Reading an antibody interface with a helix-turn-helix protein

How does an antibody grip a surface where flexible, positively charged lysines and arginines lie beside a tryptophan, a methionine and exposed backbone? Covering nonpolar groups is usually favorable, but any charge or hydrogen-bonding group stripped of water needs a new partner. This is the problem posed by a site on a helix-turn-helix family protein from Desulfosporosinus sp. OT.

Target sequence: MEYISCGDEMNRIQEIMDKHGWKQKDLARMTRLDQGDISRYINEKVDISLRNAQKISKATGYPTDYIWPIK

Starting antibody Fv: VH: EVQLVESGGGLVQPGGSLRLSCAASGFTSRHAEMHWVRQAPGKGLEWVASIILLSGITYYADSVKGRFTISADTSKNTAYLQMNSLRAEDTAVYYCARYEYGGFGGSLRIISYWGQGTLVTVSS VL: DIQMTQSPSSLSASVGDRVTITCRASQSIDDDLAWYQQKPGKAPKLLIYSASNLQSGVPSRFSGSRSGTDFTLTISSLQPEDFATYYCQQDYSVPWTFGQGTKVEIK

Modelled complex:
């Protein structure tokens, strides 16, 4: 049996952005990360390093285990 | 009531230093940026520097890189602009401005609140 | 750097006139443009954000529009309190640049 669960290959970056009305370029400015990379992290096209995850956590004010929940 | 109040402007000789302060009150959002924007006498607006309050990330105009430092003390709701190696071209009214993330319409890219400005004159 | 070219640099108009001010970006900036009003001795005041959205408390005679890299601020019926200098600003990328301003004067 297969089902989608919260945190399974998913992150809450887009959810956070929607809640606050942020665009990807806003997050790029807030973190000094490349906007193309932010798009890839949101869509899970590439793995995110711990360091870059911490930049997103610090800039958004959300803990890393909220943004990337552990199953 | 929200308010931004600049202070620290004055007359300074070329090569001197000055520190501007911007005291914020009445704001409840922690998702904000502080900006400094200057206006030389009779001229247009020029962005100088920005700080992202939560991350501490800073941005500078090329004309001030290496000479100016923006900072913030969130416990005092105050942003600062340390200006070193001042030149006559830095003479301007300096406005602080607050830019709040989010809200209705997703307006992160706008400066929503401005102080009344503080005059910096760099002259022999 | 993204250059913002405003036109005209100044204009004279009468109360009741329709006024248009344009701002052209040197490259695509999506909708990342704001319009500000500034009166002598005062700080700038936000009018329009994200190219076309009216800021709260700004009269509905102000409107903004975009066509490609050309942005327009329109005042549908000029009022005495609208005589001021108007600036556009892009915040698409650092450095955030302003147009040089458009002074609207009484005829």
């Amino acid at each position: 049996m297969e089902y989608i669960s919260c945190g399974d290959e998913m992150n809450r970056i887009q959810e956070i952005m929607d809640k606050h009305g942020w665009k990807q370029k806003d997050l790029a400015r807030m973190t000094r990360l490349d906007q193309g990379d932010i798009s890839r992290y949101i869509n899970e096209k590439v793995d995110i390093s711990l360091r870059n995850a911490q930049k997103i956590s610090k800039a958004t004010g959300y803990p890393t285990d909220y943004i990337w929940p552990i199953k | 009531e929200v308010q931004l109040v600049e202070s620290g402007g004055g007359l300074v000789q070329p090569g001197g230093s000055l520190r501007l302060s911007c005291a914020a009150s009445g704001f409840t959002s922690r998702h904000a940026e502080m900006h400094w924007v200057r206006q030389a006498p009779g001229k247009g607006l020029e962005w100088v520097a920005s700080i992202i309050l939560l991350s501490g990330i800073t941005y500078y105009a090329d004309s001030v890189k290496g000479r100016f430092t923006i900072s913030a003390d969130t416990s005092k709701n105050t942003a600062y602009l340390q200006m070193n190696s001042l030149r006559a071209e830095d003479t301007a009214v300096y406005y602080c401005a607050r830019y709040e993330y989010g809200g209705f319409g997703g307006s992160l890219r706008i400066i929503s609140y401005w102080g009344q400005g503080t005059l910096v004159t760099v002259s022999s | 750097d993204i250059q913002m070219t405003q036109s005209p640099s100044s204009l004279s108009a009468s109360v009741g006139d329709r006024v248009t001010i344009t701002c052209r970006a040197s490259q695509s900036i999506d909708d990342d443009l704001a319009w500000y009003q500034q009166k002598p001795g005062k700080a700038p005041k936000l009018l329009i954000y994200s190219a076309s959205n009216l800021q709260s408390g700004v009269p509905s005679r102000f409107s903004g529009s975009r066509s490609g890299t050309d942005f327009t601020l329109t005042i549908s019926s000029l009022q005495p309190e609208d005589f001021a200098t108007y600036y556009c600003q892009q915040d698409y990328s650092v450095p955030w640049t302003f147009g040089q301003g458009t002074k609207v004067e009484i005829k």

All structures and binding outcomes here are computational estimates, and none has been measured. Residues are numbered sequentially along each chain, without an antibody numbering scheme. Each variant is built on and compared with the reference, the best design so far, which is initially the starting Fv.

Q: What happens with heavy-chain G102V and light-chain Y92V?

A: The pair is expected to make no real difference, so the reference stays. Heavy-chain G102 only grazes target H20, G21 and W22, and valine finds no lasting contact there. Neither tyrosine nor valine at light-chain 92 engages the target steadily.

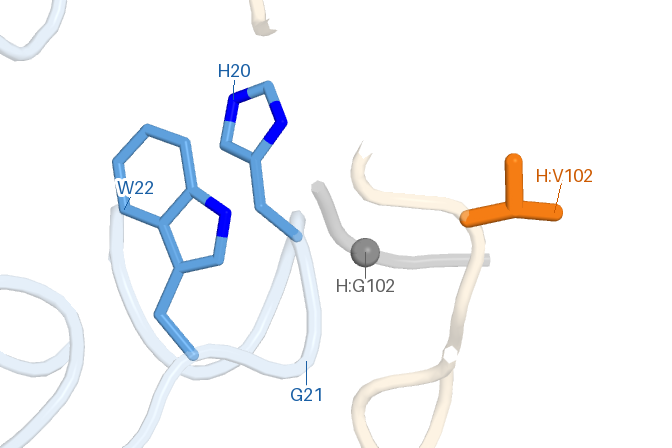
Heavy-chain G102V near target H20, G21 and W22, with the old side chain gray, the new one orange and target residues blue. Dashes in these pictures mark polar contacts in a single prediction; some don't hold up in repeat predictions, and the text doesn't count them.

Q: How does heavy-chain I52L fare?

A: It is expected to hurt and is dropped. In CDR-H2, I52 rests against target M30, whereas the leucine variant has no reliable predicted placement. The two residues are isomers, which suggests that the position of the branch matters to the fit.

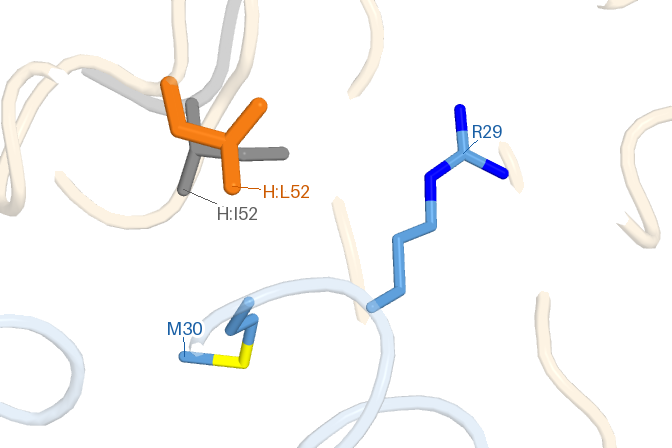
Heavy-chain I52L beside target R29 and M30.

Q: What about heavy-chain S55W?

A: This change is expected to hurt badly. S55, also in CDR-H2, hydrogen-bonds to the backbone of target M30 and sits against target A59. Tryptophan lacks that hydroxyl and may be too bulky, though the variant's binding geometry is uncertain. Serine stays.

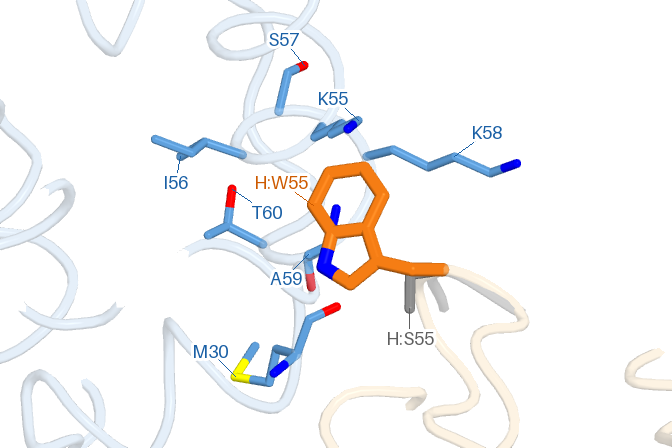
Heavy-chain S55W, overlaid on the reference pose, near target M30 and K55 through T60.

Q: What follows from heavy-chain Y101W with heavy-chain G106D?

A: These CDR-H3 changes are expected to hurt greatly, and neither is kept. Y101 lies against target W22 and M30, while G106 has no stable target partner. The new complex cannot be modelled with confidence, and either the larger ring or the added charge could be responsible.

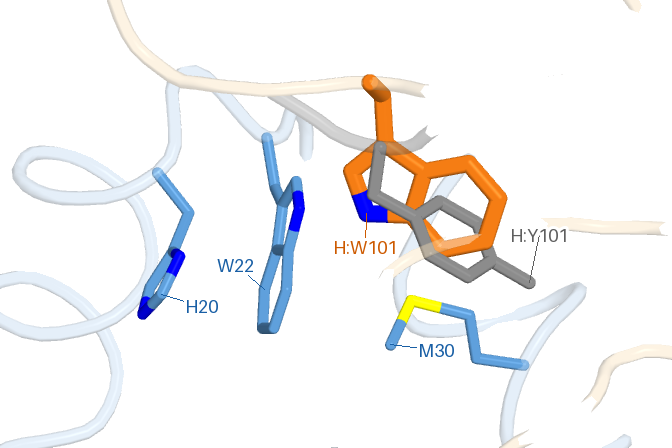
Heavy-chain Y101W, overlaid on the reference pose, with target H20, W22 and M30.

Q: How does heavy-chain S55E do alongside light-chain D91S?

A: The combination is expected to hurt severely and is set aside. It removes the serine that bonds to the target M30 backbone, along with a CDR-L3 aspartate that brushes target R29. No dependable arrangement emerges to show which loss matters more.

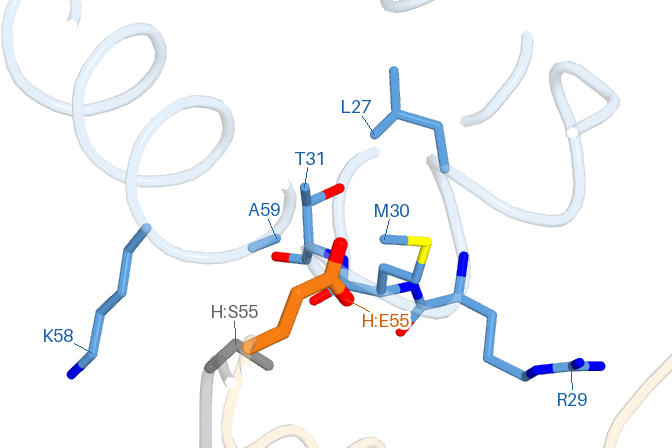
Heavy-chain S55E, overlaid on the reference pose, near target R29, M30, T31, K58 and A59.

Q: What does heavy-chain I57V do?

A: It is expected to help, and this variant becomes the reference. Valine is one carbon smaller, yet in CDR-H2 it leans on target T31 and R32 as isoleucine does. The contacts do not explain the gain.

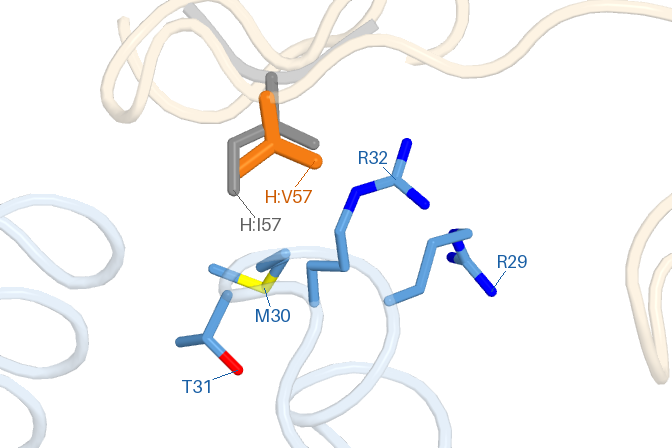
Heavy-chain I57V beside target R29 through R32.

Q: What comes of heavy-chain R30Q with heavy-chain S55I?

A: Together they are expected to hurt a great deal, leaving the reference as it is. R30, in CDR-H1, only skims target G61, while isoleucine at 55 cannot reproduce serine's side-chain bond to the target M30 backbone. That makes S55I the likelier cause, but it is not isolated and the new contacts are uncertain.

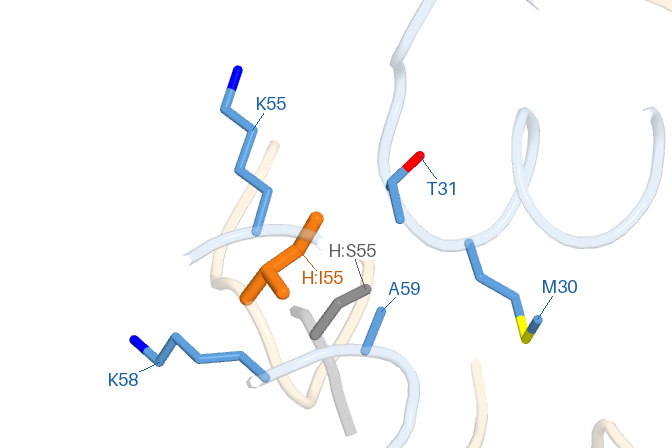
Heavy-chain S55I with target M30, T31, K55, K58 and A59.

Q: Suppose heavy-chain L54N is combined with heavy-chain V57I?

A: This variant is expected to hurt markedly and is discarded. It undoes the valine change beside target T31 and R32, and puts a polar amide where leucine meets target A59. Losing nonpolar contact may add to the cost of the reversal, although no trustworthy structure confirms it.

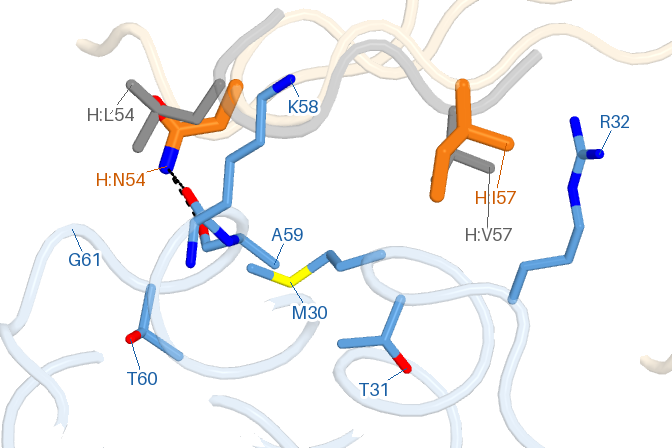
Heavy-chain V57I and L54N near target M30 through R32 and K58 through G61.

Q: What is the effect of heavy-chain Y101F?

A: On this reference it is expected to hurt badly, so it is not adopted. Phenylalanine retains the ring that meets target W22 and M30, yet the variant cannot be placed reliably. The tyrosine hydroxyl, the only thing removed, seems to matter in this setting.

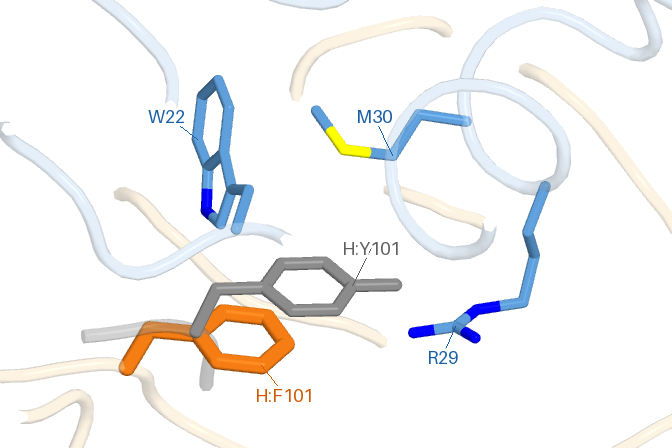
Heavy-chain Y101F, overlaid on the reference pose, with target W22, R29 and M30.

Q: How do heavy-chain E33Y and heavy-chain I52L fare together?

A: They are expected to hurt severely, and both are dropped. Tyrosine cannot form the salt bridge that E33 in CDR-H1 makes with target R29, and I52L beside target M30 is already unfavorable alone. The geometry is unresolved, but the lost charge pair plausibly deepens the damage.

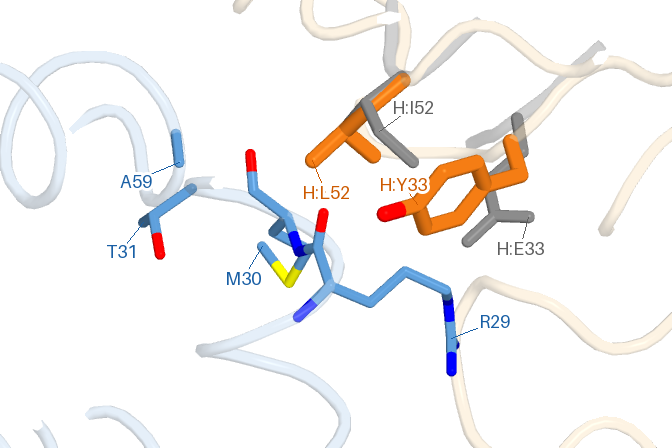
Heavy-chain I52L and E33Y, overlaid on the reference pose, near target R29, M30, T31 and A59.

Q: What about heavy-chain G105K with light-chain D32E?

A: The pair is expected to hurt greatly and is not kept. Heavy-chain G105 lightly touches target K19, so a lysine there might be repelled. Light-chain D32, in CDR-L1, forms a salt bridge with target K25 that a longer acid might misalign. With no convincing model of the complex, both ideas remain open.

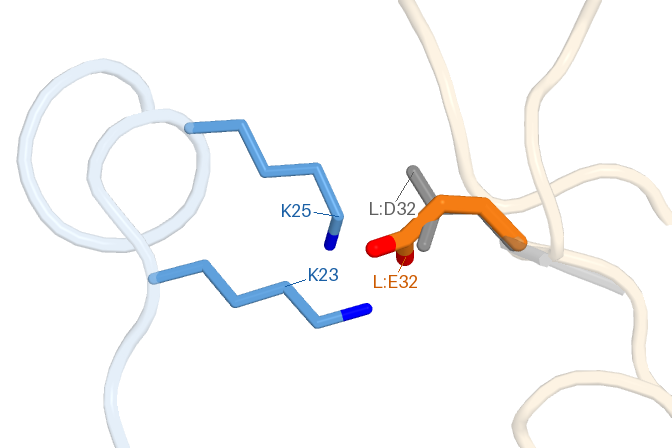
Light-chain D32E, overlaid on the reference pose, with target K23 and K25.

Q: What happens with heavy-chain S55A?

A: Alanine is expected to hurt, so serine remains. Contact with target A59 survives, but the hydrogen bond to the target M30 backbone disappears. Heavy-chain V57 also stops packing against target T31, and heavy-chain Y59 against target R29. Small size appears insufficient, and the hydroxyl may help seat the whole loop.

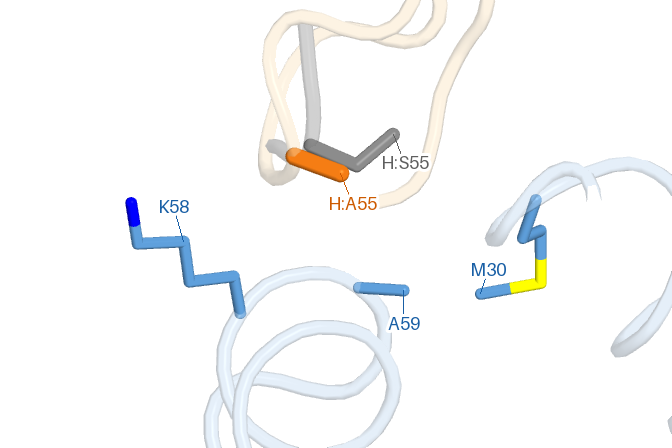
Heavy-chain S55A beside target M30, K58 and A59.

Q: How does heavy-chain Y101H compare with the reference?

A: It is expected to hurt considerably and is rejected. Histidine's smaller, more polar ring may cover target W22 and M30 less well than tyrosine, though where this variant sits is unclear.

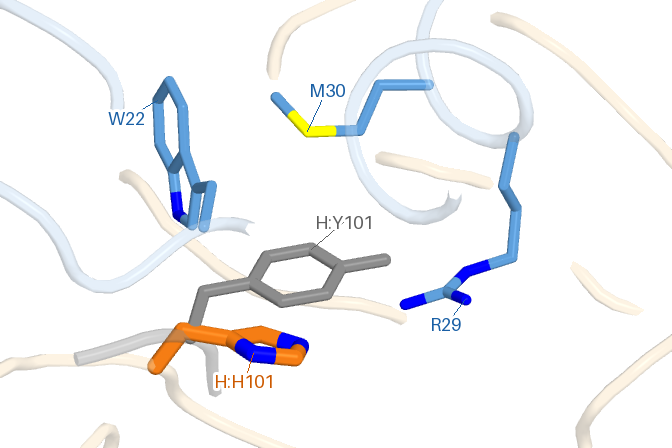
Heavy-chain Y101H, overlaid on the reference pose, with target W22, R29 and M30.

Q: What follows from heavy-chain L108G with light-chain Y92D?

A: These changes are expected to help greatly, and both enter the reference. Where light-chain Y92 has no lasting contact, D92 lies against target K25 and forms a salt bridge, while light-chain D32 gives up its packing on that lysine. Heavy-chain L108G removes a glancing contact with target H20. The new charge pair is an attractive explanation, consistent with the neutral result of the variant carrying uncharged V92, but glycine could also contribute by relaxing CDR-H3.

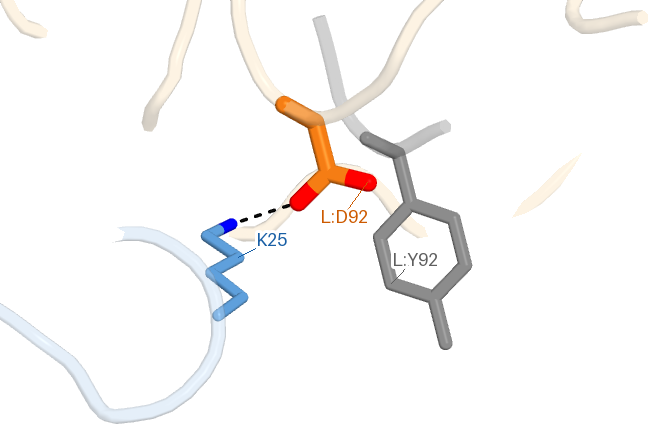
Light-chain Y92D beside target K25.

Q: What do heavy-chain L54R and heavy-chain Y59F do?

A: They are expected to hurt badly, and the reference stands. R54 reaches beyond target A59 to T60 and G61, but heavy-chain H31 loses its hydrogen bond to the target T60 backbone. F59 still rests on target R29 and R32, without tyrosine's bond to the R29 backbone. Wider contact apparently fails to repay the lost hydrogen bonds.

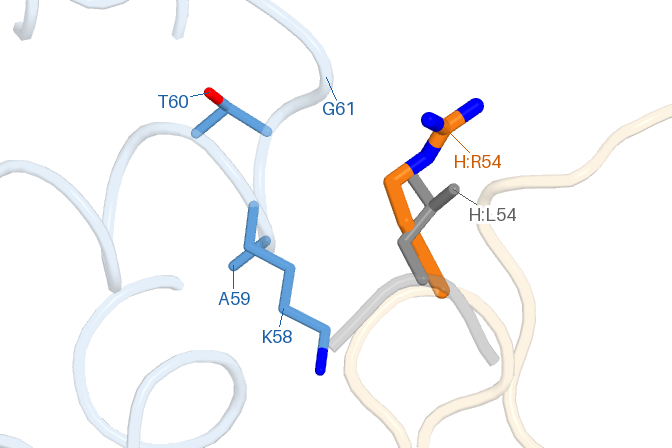
Heavy-chain L54R near target K58 through G61.

Q: And heavy-chain E33D with heavy-chain L54N?

A: This pairing is expected to hurt severely and is left behind. D33 keeps the salt bridge to target R29, and N54 stays against target A59 while adding a bond to its backbone. Elsewhere in the heavy chain, I52 gains contact with target R29, R109 moves away from the like-charged target K23, and Y101 loses a hydrogen bond to target R29. Much of this looks harmless, so the contacts poorly explain the size of the loss. The shorter acid may pull the arginine out of position.

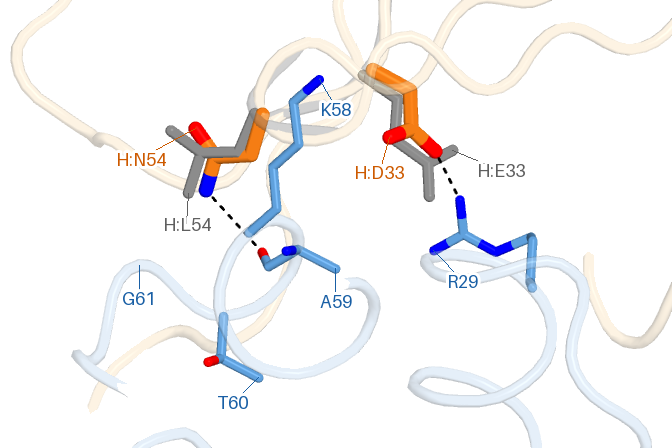
Heavy-chain L54N and E33D with target R29 and K58 through G61.

Q: What happens when heavy-chain Y101F comes with heavy-chain G102N?

A: The variant is expected to help and becomes the reference. F101 keeps tyrosine's contacts with target W22 and D26, but loses the contact with target M30 and the hydrogen bond to target R29. Light-chain W96 also leaves that arginine, and N102, like glycine before it, has no steady partner on the target. These contacts do not account for the gain. Since Y101F alone is strongly unfavorable on an earlier reference, N102 or the intervening changes may alter how CDR-H3 presents the ring.

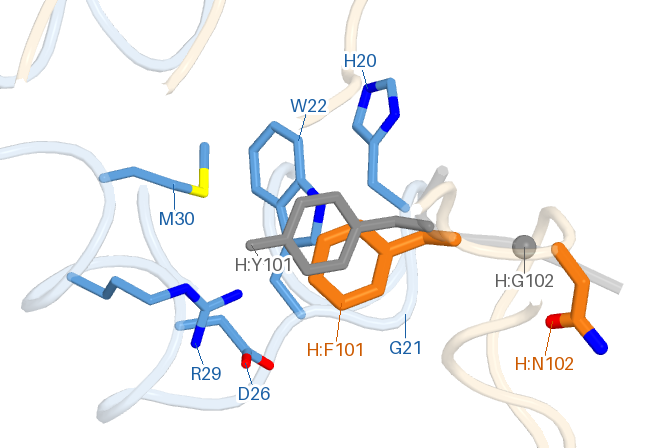
Heavy-chain Y101F and G102N with target H20, G21, W22, D26, R29 and M30.

This reference is the best design overall, with a confidently modelled interface and predicted binding far better than at the start. It carries heavy-chain I57V, Y101F, G102N and L108G, plus light-chain Y92D.

Final design: VH: EVQLVESGGGLVQPGGSLRLSCAASGFTSRHAEMHWVRQAPGKGLEWVASIILLSGVTYYADSVKGRFTISADTSKNTAYLQMNSLRAEDTAVYYCARYEFNGFGGSGRIISYWGQGTLVTVSS VL: DIQMTQSPSSLSASVGDRVTITCRASQSIDDDLAWYQQKPGKAPKLLIYSASNLQSGVPSRFSGSRSGTDFTLTISSLQPEDFATYYCQQDDSVPWTFGQGTKVEIK

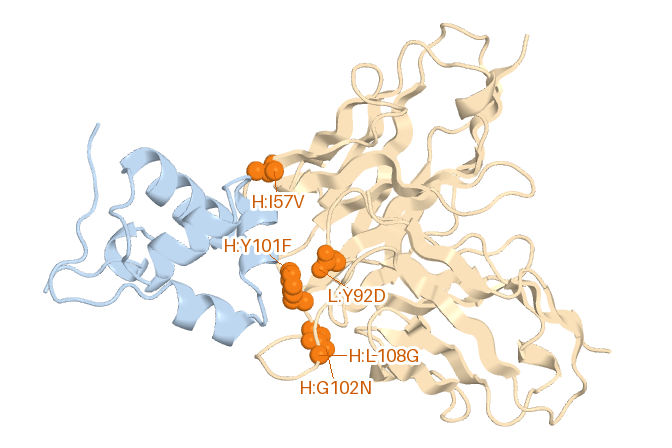
The whole final complex, with the target pale blue, the binder pale orange and side chains that differ from the start as orange spheres.

The predictions favor a binder that meets this target's positive charges with well-placed acids. Light-chain D30, D32 and D92 gather around target K25, with D32 also reaching target K23, and heavy-chain E33 pairs with target R29. Heavy-chain R109 supplies the opposite charge for target D26.

Around target M30, T31 and A59, they favor closely fitting aliphatic side chains: heavy-chain I52, L54 and V57. They also favor hydrogen bonds to the target backbone, made by the hydroxyls of heavy-chain S55 and Y59 and by heavy-chain H31. Target W22 is best met by a six-membered aromatic ring at heavy-chain 101, with the choice of tyrosine or phenylalanine depending on the surrounding sequence.

The clearest things to avoid are replacing heavy-chain S55, moving the branch at heavy-chain 52 and putting histidine at heavy-chain 101. Polar residues at heavy-chain 54 and changes to the length of the salt-bridging acids also look unfavorable, though that evidence comes only from paired changes.